# Fitting an antibody to the loops of a cupin

How does an antibody grip a surface made mostly of loops, where prolines and aliphatic side chains lie among carboxylates and exposed backbone? It has to cover the nonpolar patches while leaving polar groups either a partner or access to water. The target here is a cupin-superfamily mannose-6-phosphate isomerase from Actinomycetes.

Target sequence: MKPFVLDRPDGRDDGEDWTENYEELPGAANVSIILESTTKAGVGPRLHQHPYAETFIIRRGSATFTVGEDQIEAHAGQVLVVPASTPHKFSTGESGYEAVHIHANPRFVTEWLE

Starting antibody Fv, heavy and light chains: VH: QVQLQESGPGLVKPSETLSLTCTVSGFPVGKAFLHWVRQAPGKGLEWLGVILLKGITHYNTPFTSRLTISVDTSKNQFSLKLSSVTAADTAVYYCARMFPERPGHWGQGTLVTVSS VL: EIVLTQSPDFQSVTPKEKVTITCRASQSVFEALHWYQQKPDQSPKLLIKHANQLESGIPSRFSGSGSGTDFTLTINSLEAEDAATYYCQQIFKFPQTFGQGTKLEIK

Modelled complex:
């Protein structure tokens, strides 16, 4: 049986902010993924949580994360794991932020708290 | 040493406002997610509401018009006000800090009786 | 509102036996479910967090399992001190809700 290959969007300009969302991946992958990049500082989602763990693989830049009642500075080259049912948010650093977000569920499930 | 302690009047007259304070030590209330839960005599636990960061609140549906939860960071306290009480509001009231990645911390509970 | 239904409401149990308590949610709560123990005149005490994670300081005879809508609390070798009322709680969505409780007595 052949592997599943998904083509990513093309045609984006260099330096452009972008987000790619992958849900219901074939082959019973049992994860969903956000790939994103921004050069903007001070941006990010409101406080929220998932009923599953979320892993952030920081590829470029940095962000200040609120995870539960803690605040954590995450930088390129780090892997941050937010446990299931843990409220979190982040705000991007002055050099922007590029990361892979892995949700431990086939679909995104989000409870917004703010 | 984390502690939560409820305080307030043990007797409230019908139609008046029930007012309780939770005094907290061992962590700053302004950076914690703080809950109120109650238990009528001989009954189960009933979640009332939570106050999150920046004063955002979520209340259980039957209480949305009567319940106010607030924080006083200068005194490291948070409070519950429940207006227009009836005998059905007689219960032990608990304040709590309840999250998966932190030890569960509950106050000892305080009985509030609503009676003429 | 997510309704949690526990079973049984009451059970008389013999020490050293295995006890199983169930909690069923009216819709999926994934693994966002906690179990509490409450003894008379005491605050609830967290036993199991996130369906299957034993809270620090809780004896290993307690365990939790399940996901989605069906959850189980197990006491593998009941001790006399385990006589109490047990509650499940979902933390998936506001308003958070508790099950109605299961009372265990020794006999």
């Amino acid at each position: 049986m052949k592997p599943f290959v998904l083509d990513r969007p093309d045609g984006r300009d260099d330096g452009e902010d972008w987000t790619e969302n992958y849900e219901e991946l074939p082959g019973a992958a049992n994860v969903s993924i956000i790939l994103e990049s921004t050069t903007k500082a001070g941006v990010g989602p409101r406080l929220h949580q998932h009923p599953y763990a979320e892993t952030f693989i920081i590829r470029r830049g940095s962000a200040t994360f609120t995870v539960g009642e803690d605040q954590i500075e995450a930088h390129a080259g780090q892997v941050l794991v937010v446990p299931a049912s843990t409220p979190h948010k982040f705000s991007t650093g002055e050099s922007g932020y590029e990361a892979v977000h892995i949700h431990a569920n086939p679909r995104f499930v989000t409870e917004w708290l703010e | 040493q984390v502690q939560l302690q409820e305080s307030g009047p043990g007797l409230v007259k019908p139609s008046e406002t029930l007012s309780l304070t939770c005094t907290v030590s061992g962590f700053p209330v302004g950076k914690a997610f703080l809950h109120w839960v109650r238990q009528a005599p001989g009954k189960g636990l009933e979640w009332l509401g939570v106050i999150l960061l920046k004063g955002i609140t979520h209340y259980n549906t039957p209480f949305t018009s009567r319940l106010t939860i607030s924080v006083d960071t200068s005194k490291n306290q948070f409070s519950l006000k429940l207006s227009s009480v009836t005998a059905a509001d007689t219960a032990v009231y608990y304040c709590a800090r309840m999250f998966p990645e932190r030890p569960g911390h509950w106050g000892q509970g305080t009985l509030v009786t609503v009676s003429s | 509102e997510i309704v949690l239904t526990q079973s049984p409401d009451f059970q008389s149990v013999t020490p050293k036996e295995k006890v199983t308590i169930t909690c069923r949610a009216s819709q999926s709560v994934f693994e966002a479910l906690h179990w509490y123990q409450q003894k008379p005149d005491q605050s609830p005490k967290l036993l199991i967090k996130h369906a299957n994670q034993l809270e620090s300081g809780i004896p290993s005879r307690f365990s939790g399992s399940g996901s989605g809508t069906d959850f189980t609390l197990t006491i593998n070798s009941l001790e006399a001190e385990d006589a109490a009322t047990y509650y499940c709680q979902q933390i998936f969505k506001f308003p958070q809700t508790f099950g109605q409780g299961t009372k265990l007595e020794i006999k």

Every binding verdict, like every structure, comes from computation rather than measurement. Numbering is sequential along each chain, and each trial modifies the working design, meaning the best so far.

## Heavy-chain loops and CDR-L3

With heavy p.Leu53Asp, heavy p.Arg97Phe and light p.Phe94Tyr, does the binder become less sticky toward the target? Yes, far less, by prediction. Heavy Arg97 starts in a salt bridge with target Glu69, heavy Leu53 grazes target Thr66, and light Phe94 rests on target Leu113. The variant has no reliable pose, but phenylalanine cannot preserve the charge pair, a plausible cost.

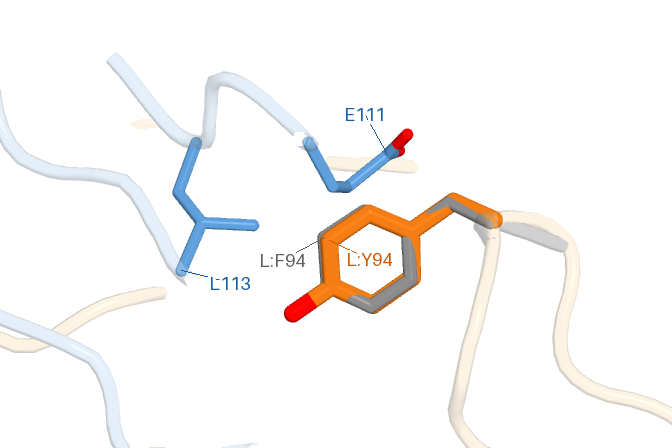
Light p.Phe94Tyr is overlaid on the earlier pose, with the old side chain gray, the new one orange, and target Glu111 and Leu113 blue. Only one of the repeated predictions is pictured each time, with dashes for its possible hydrogen bonds; the text follows the consensus of the predictions, so the two can differ.

Suppose heavy p.Phe99Val, heavy p.Glu101Leu and light p.Ile91Thr are present: is this a poorer binder? Yes, it is predicted to be poorer. The original residues meet target Pro87, Pro83 and Ser85, respectively, and light Ile91 also makes a backbone hydrogen bond to target Gln49. The new contacts are uncertain, so no single replacement takes the blame.

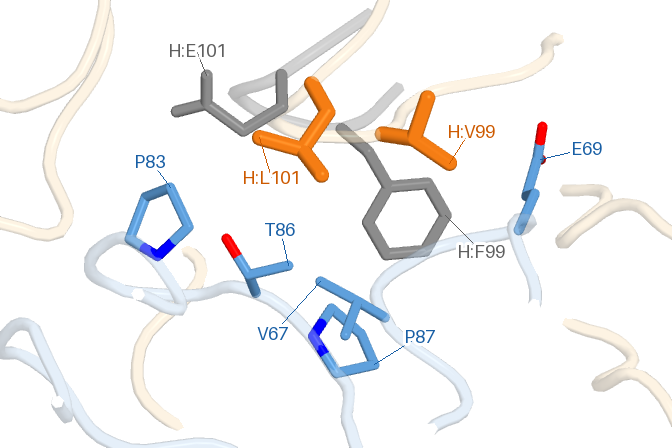
Heavy p.Glu101Leu and p.Phe99Val appear with target Val67, Glu69, Pro83, Thr86 and Pro87.

## Around target Pro51

Are heavy p.Leu52Glu, light p.Phe30Trp and light p.Phe92Trp a gain or a loss for binding? Seemingly a large loss, as modelled. Both light-chain phenylalanines lie against target Pro51 and Val109, while heavy Leu52 meets target Leu113. No dependable pose emerges; the indoles may be too bulky, or glutamate may suit its nonpolar neighbor poorly.

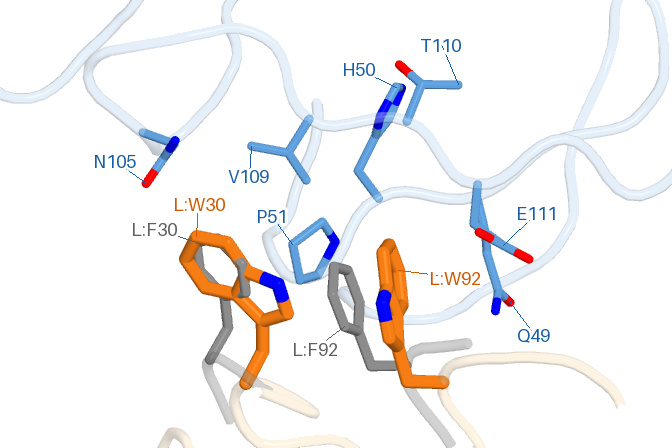
Light p.Phe92Trp and p.Phe30Trp appear with target residues including Pro51 and Val109.

If heavy p.Pro100Val and light p.Phe30Glu go in, is the complex more or less stable? Its predicted stability falls steeply, and its geometry is unresolved. Heavy Pro100 normally touches target Ser85. Valine could loosen that loop, while glutamate puts charge where a ring covers target Pro51 and Val109.

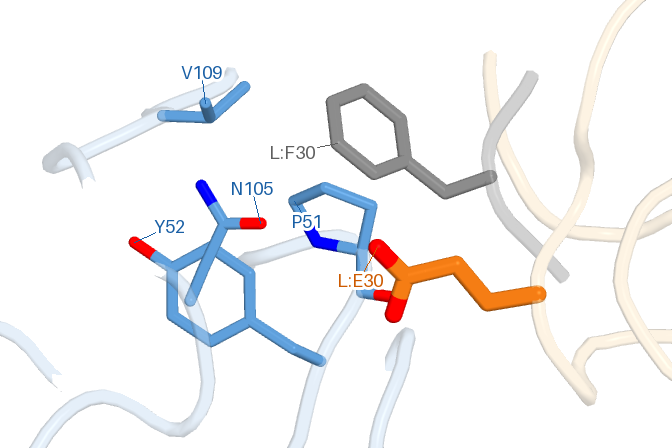
Light p.Phe30Glu is shown with target Pro51, Tyr52, Asn105 and Val109.

Do heavy p.Leu52Val and light p.Phe92Ile make the binder less sticky? Yes, much less in the prediction. Both stay hydrophobic, but the smaller side chains may fall short of target Leu113 and of target Pro51 and Val109, respectively. Without a trustworthy pose, that remains an inference.

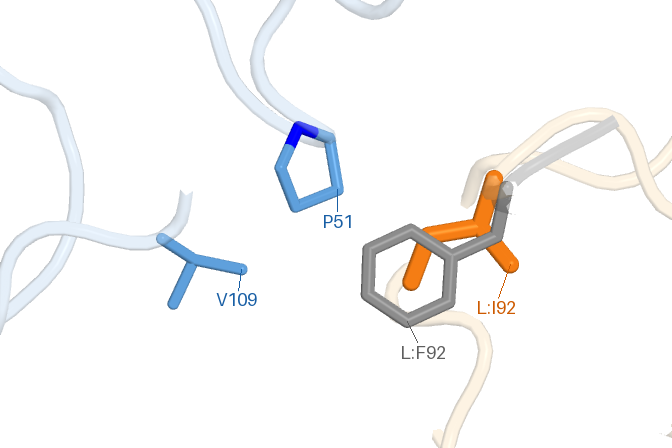
Light p.Phe92Ile is shown with target Pro51 and Val109.

Suppose the binder carries heavy p.Phe33Tyr, light p.His50Tyr and light p.Phe92Asp: is it poorer? Yes, far poorer as computed, with no settled placement. In the working design, heavy Phe33 contacts target Leu47, Glu69 and Pro87, and light His50 meets target Ala84. The tyrosines may crowd these spots, and aspartate is an unlikely substitute for a ring against target Pro51.

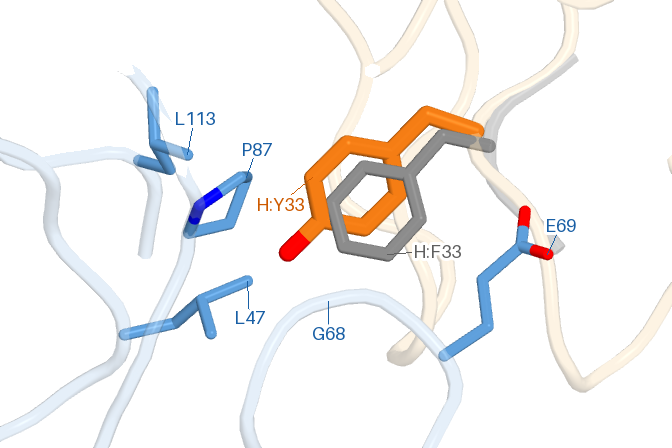
Heavy p.Phe33Tyr is overlaid on the earlier pose near target Leu47, Glu69 and Pro87.

Does binding gain or lose from heavy p.Phe99Tyr, light p.Phe30Asp and light p.Phe92Val? The prediction is a large loss. Both rings covering target Pro51 and Val109 disappear, and the ring beside target Pro87 acquires a hydroxyl. Lost nonpolar cover could explain this, although the new contacts are unknown.

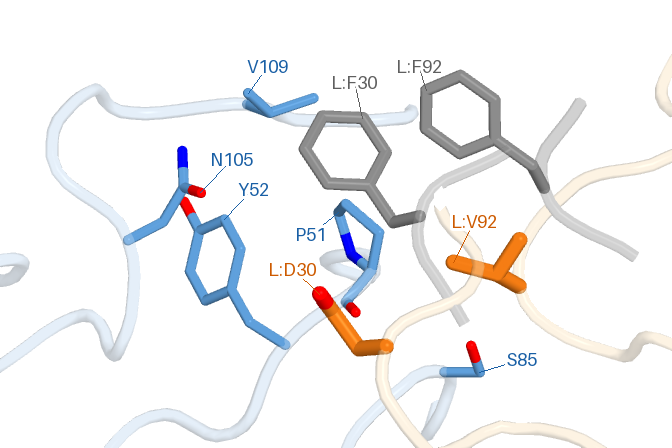
Light p.Phe92Val and p.Phe30Asp appear with target Pro51, Tyr52, Ser85, Asn105 and Val109.

## CDR-H2 and its companion loops

With heavy p.Leu52Val, p.Arg97Lys and p.Glu101Leu, is the complex more or less stable? About equally stable in the model, so the working design stays. Heavy Lys97 keeps the salt bridge to target Glu69, heavy Leu101 still meets target Pro83, and heavy Val52 only brushes target Leu113. Elsewhere, heavy Leu53 reaches target Leu47, while heavy Phe33 loses its backbone hydrogen bond to target Glu69. Small gains and losses may cancel.

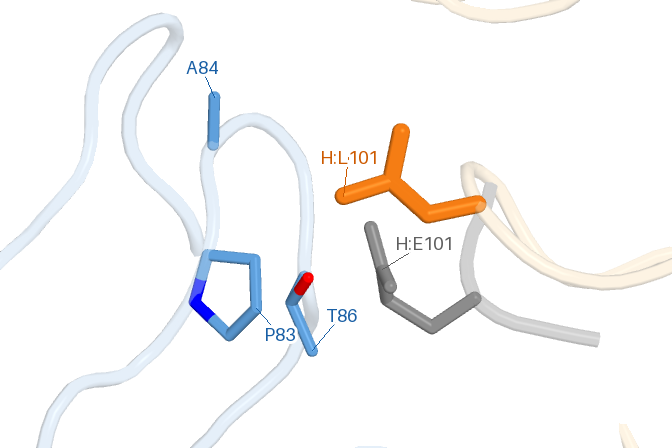
Heavy p.Glu101Leu is shown with target Pro83, Ala84 and Thr86.

Is the binder less sticky with heavy p.Leu52Lys and p.Phe99Tyr? Yes, it is expected to be far less so, and it cannot be placed reliably. Both replacements add polarity at nonpolar contacts, target Leu113 and Pro87, where shedding water may go unrewarded.

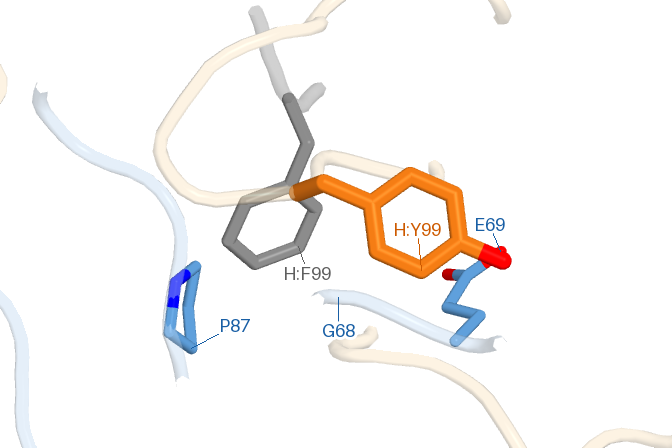
Heavy p.Phe99Tyr is overlaid on the earlier pose beside target Gly68, Glu69 and Pro87.

Suppose only light p.Phe30Thr and p.Phe92Asn are made: is the binder poorer? Yes, predicted binding is far poorer. Although the pose is uncertain, this trial isolates the pair and suggests that small polar groups cannot replace both rings over target Pro51 and Val109.

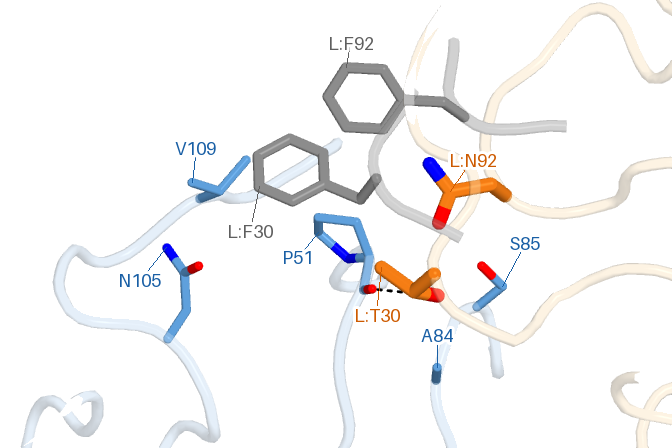
Light p.Phe92Asn and p.Phe30Thr appear with target Pro51, Ala84, Ser85, Asn105 and Val109.

Are heavy p.His58Tyr and light p.Lys93Arg a gain or a loss? Seemingly a large loss in computed binding. Heavy His58 hydrogen-bonds to the backbone of target Leu113, and light Lys93 lies along target Glu111. The larger replacements may not fit, but no firm pose is available to explain the drop.

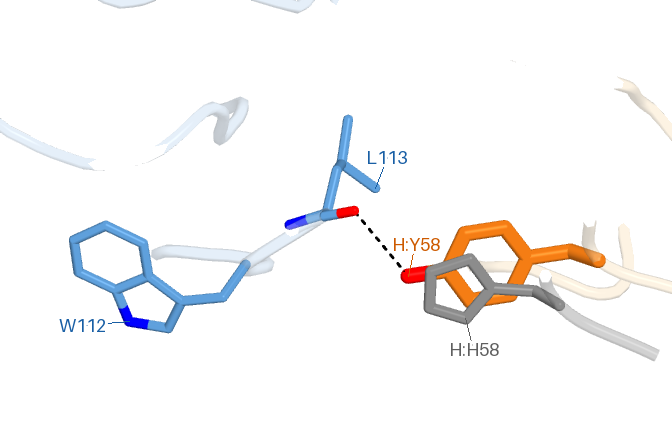
Heavy p.His58Tyr is shown with target Trp112 and Leu113.

If heavy p.Leu53Lys and light p.Phe30Val go in, does stability rise or fall? It is predicted to fall sharply, leaving the arrangement unclear. Heavy Leu53 hardly reaches target Thr66, so losing the ring over target Pro51 and Val109 seems the likelier cause, though the added charge could contribute.

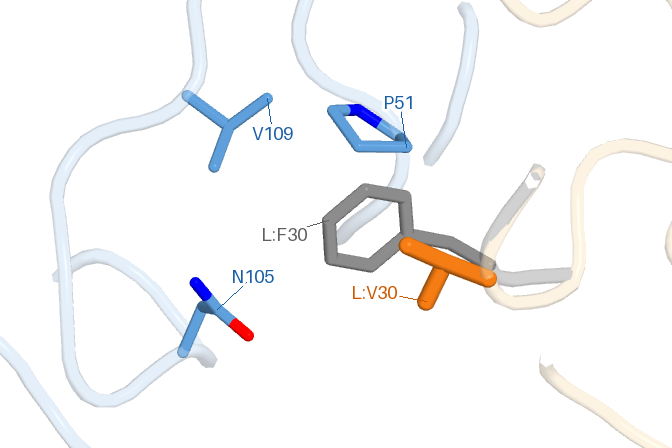
Light p.Phe30Val is overlaid on the earlier pose with target Pro51, Asn105 and Val109.

## Around CDR-H3

Do heavy p.Phe33Leu, heavy p.Arg97Ser and light p.Ala32Val leave the binder less sticky? Yes, far less as modelled, with no convincing pose. Both original heavy residues engage target Glu69, while light Ala32 skims target Ser85. Removing the ring and the positive charge together probably undermines the hold on that glutamate.

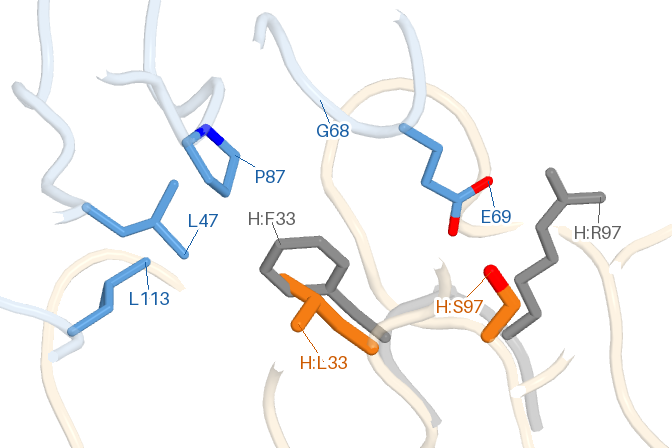
Heavy p.Phe33Leu and p.Arg97Ser are overlaid on the earlier pose near target Leu47, Glu69 and Pro87.

Suppose heavy p.Glu101Leu and light p.Ala32Asn are present: is this a poorer binder? No, a better one by prediction, and both enter the working design. Where glutamate meets only target Pro83, heavy Leu101 also reaches target Val67 and Thr86. Light Asn32 turns alanine's glancing touch into packing against target Pro51 and Ser85, hydrogen-bonding to the former's backbone and to the latter. Meanwhile, heavy Phe33 leaves target Leu47 and light Phe30 leaves target Val109.

Leucine appears to suit a nonpolar patch, and the amide supplies polar partners. The same leucine occurs in earlier variants that bring no gain, so the credit belongs to the pair.

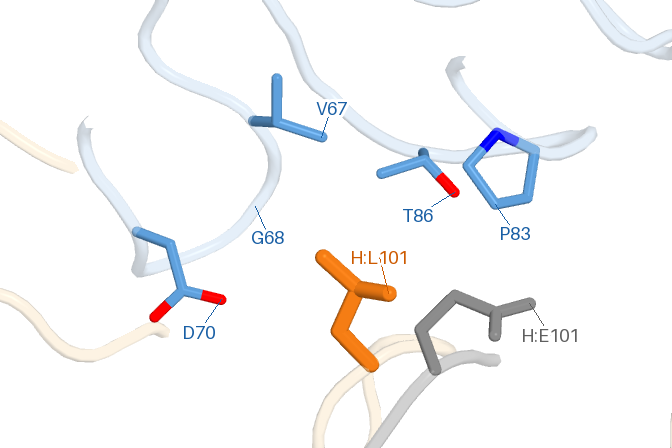
Heavy p.Glu101Leu is shown with target Val67, Gly68, Asp70, Pro83 and Thr86.

Are heavy p.His58Lys, heavy p.Phe99Gly and light p.Lys93Pro a gain or a loss? Seemingly a large gain in predicted binding, and all are carried forward. Heavy Lys58 preserves histidine's packing against target Leu113 and its hydrogen bond to that backbone. Heavy Gly99 gives up target Pro87 and merely grazes target Glu69, while light Pro93 retains only a faint touch on target Glu111.

The added contacts lie next door: heavy Pro100 meets target Thr86, and light Phe92 settles against target Gln49 and His50, though it loses a backbone hydrogen bond to that glutamine. Glycine's freedom and proline's rigidity may reshape the loops, but no replacement is tested alone.

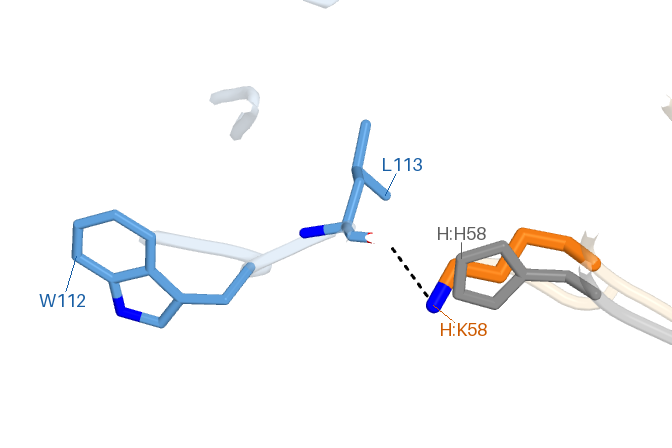
Heavy p.His58Lys is shown with target Trp112 and Leu113.

If heavy p.Arg97Tyr and light p.Phe92Thr are added, is the complex more or less stable? Less stable, as computed, so neither is kept. Tyrosine trades the salt bridge to target Glu69 for a hydrogen bond and packing. Threonine keeps target Pro51 and hydrogen-bonds to target Ser85, but gives up target Gln49, His50 and Glu111. Heavy Lys58 loses its hydrogen bond, and heavy Arg102 its bridge to target Asp70. New contacts from light Phe30 to target Tyr52 and Asn105 apparently cannot compensate.

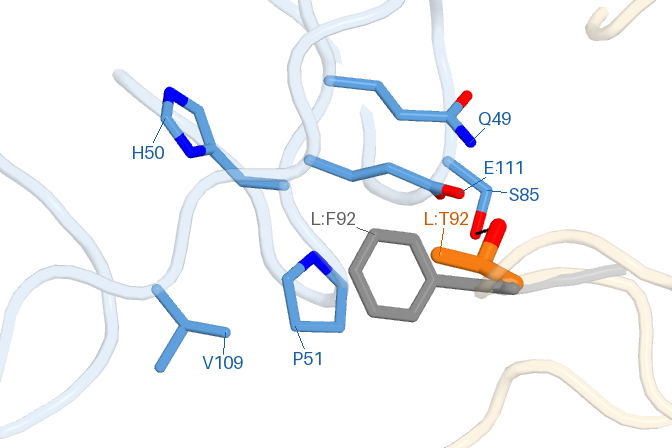
Light p.Phe92Thr appears with target Gln49, His50, Pro51, Ser85, Val109 and Glu111.

With heavy p.Ile56Val, p.Arg97Asp and p.Pro100Leu, does the binder become less sticky? Yes, far less by prediction. Heavy Val56 and Leu100 maintain contact with target Glu114 and Thr86, respectively, but heavy Asp97 finds no lasting partner. Heavy Phe33, Leu101 and Arg102 lose their packing on target Glu69, packing on target Pro83 and bridge to target Asp70, respectively, although light Phe30 gains target Asn105. Repulsion from the acidic patch plausibly drives the disruption.

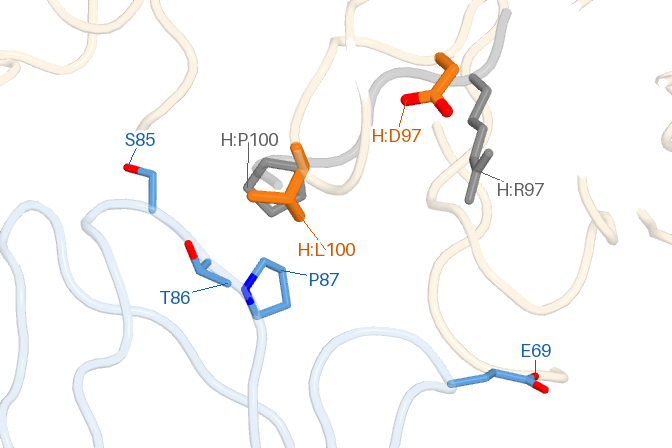
Heavy p.Pro100Leu and p.Arg97Asp appear with target Glu69, Ser85, Thr86 and Pro87.

## The whole interface

The top-ranked design combines heavy p.His58Lys, p.Phe99Gly and p.Glu101Leu with light p.Ala32Asn and p.Lys93Pro. Its interface is confidently modelled, and its predicted binding is far better than the start's.

Final sequence: VH: QVQLQESGPGLVKPSETLSLTCTVSGFPVGKAFLHWVRQAPGKGLEWLGVILLKGITKYNTPFTSRLTISVDTSKNQFSLKLSSVTAADTAVYYCARMGPLRPGHWGQGTLVTVSS VL: EIVLTQSPDFQSVTPKEKVTITCRASQSVFENLHWYQQKPDQSPKLLIKHANQLESGIPSRFSGSGSGTDFTLTINSLEAEDAATYYCQQIFPFPQTFGQGTKLEIK

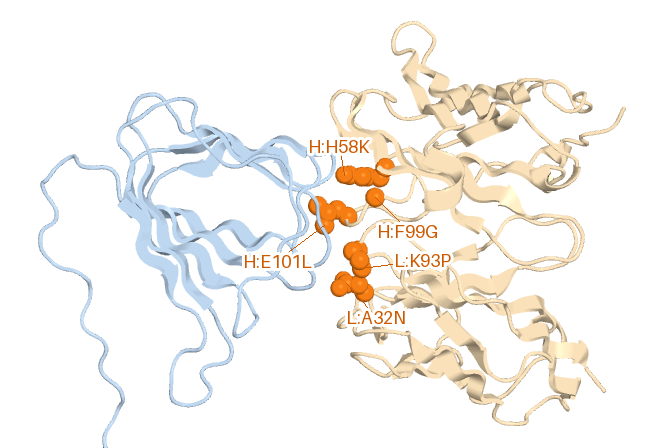
The final complex shows the target in pale blue, the binder in pale orange, and side chains differing from the start as orange spheres.

The predictions favor positive charge at heavy 97 and 102, facing the acidic patch of target Glu69 and Asp70, with heavy Phe33 alongside. They favor phenylalanines at light 30 and 92 over target Pro51, and packing around target Leu113 from heavy Leu52, heavy Lys58 and light Phe94. Near target Pro83 to Thr86, they prefer nonpolar heavy Leu101 paired with hydrogen-bonding light Asn32. Heavy Gly99 and light Pro93, introduced with heavy Lys58, may serve loop shape more than direct contact.

Since replacements always come in groups, the cautions are inferences: avoid removing or reversing the charge at heavy 97, putting charge at heavy 52, or exchanging the light-chain rings at 30 and 92 for smaller, charged or bulkier side chains.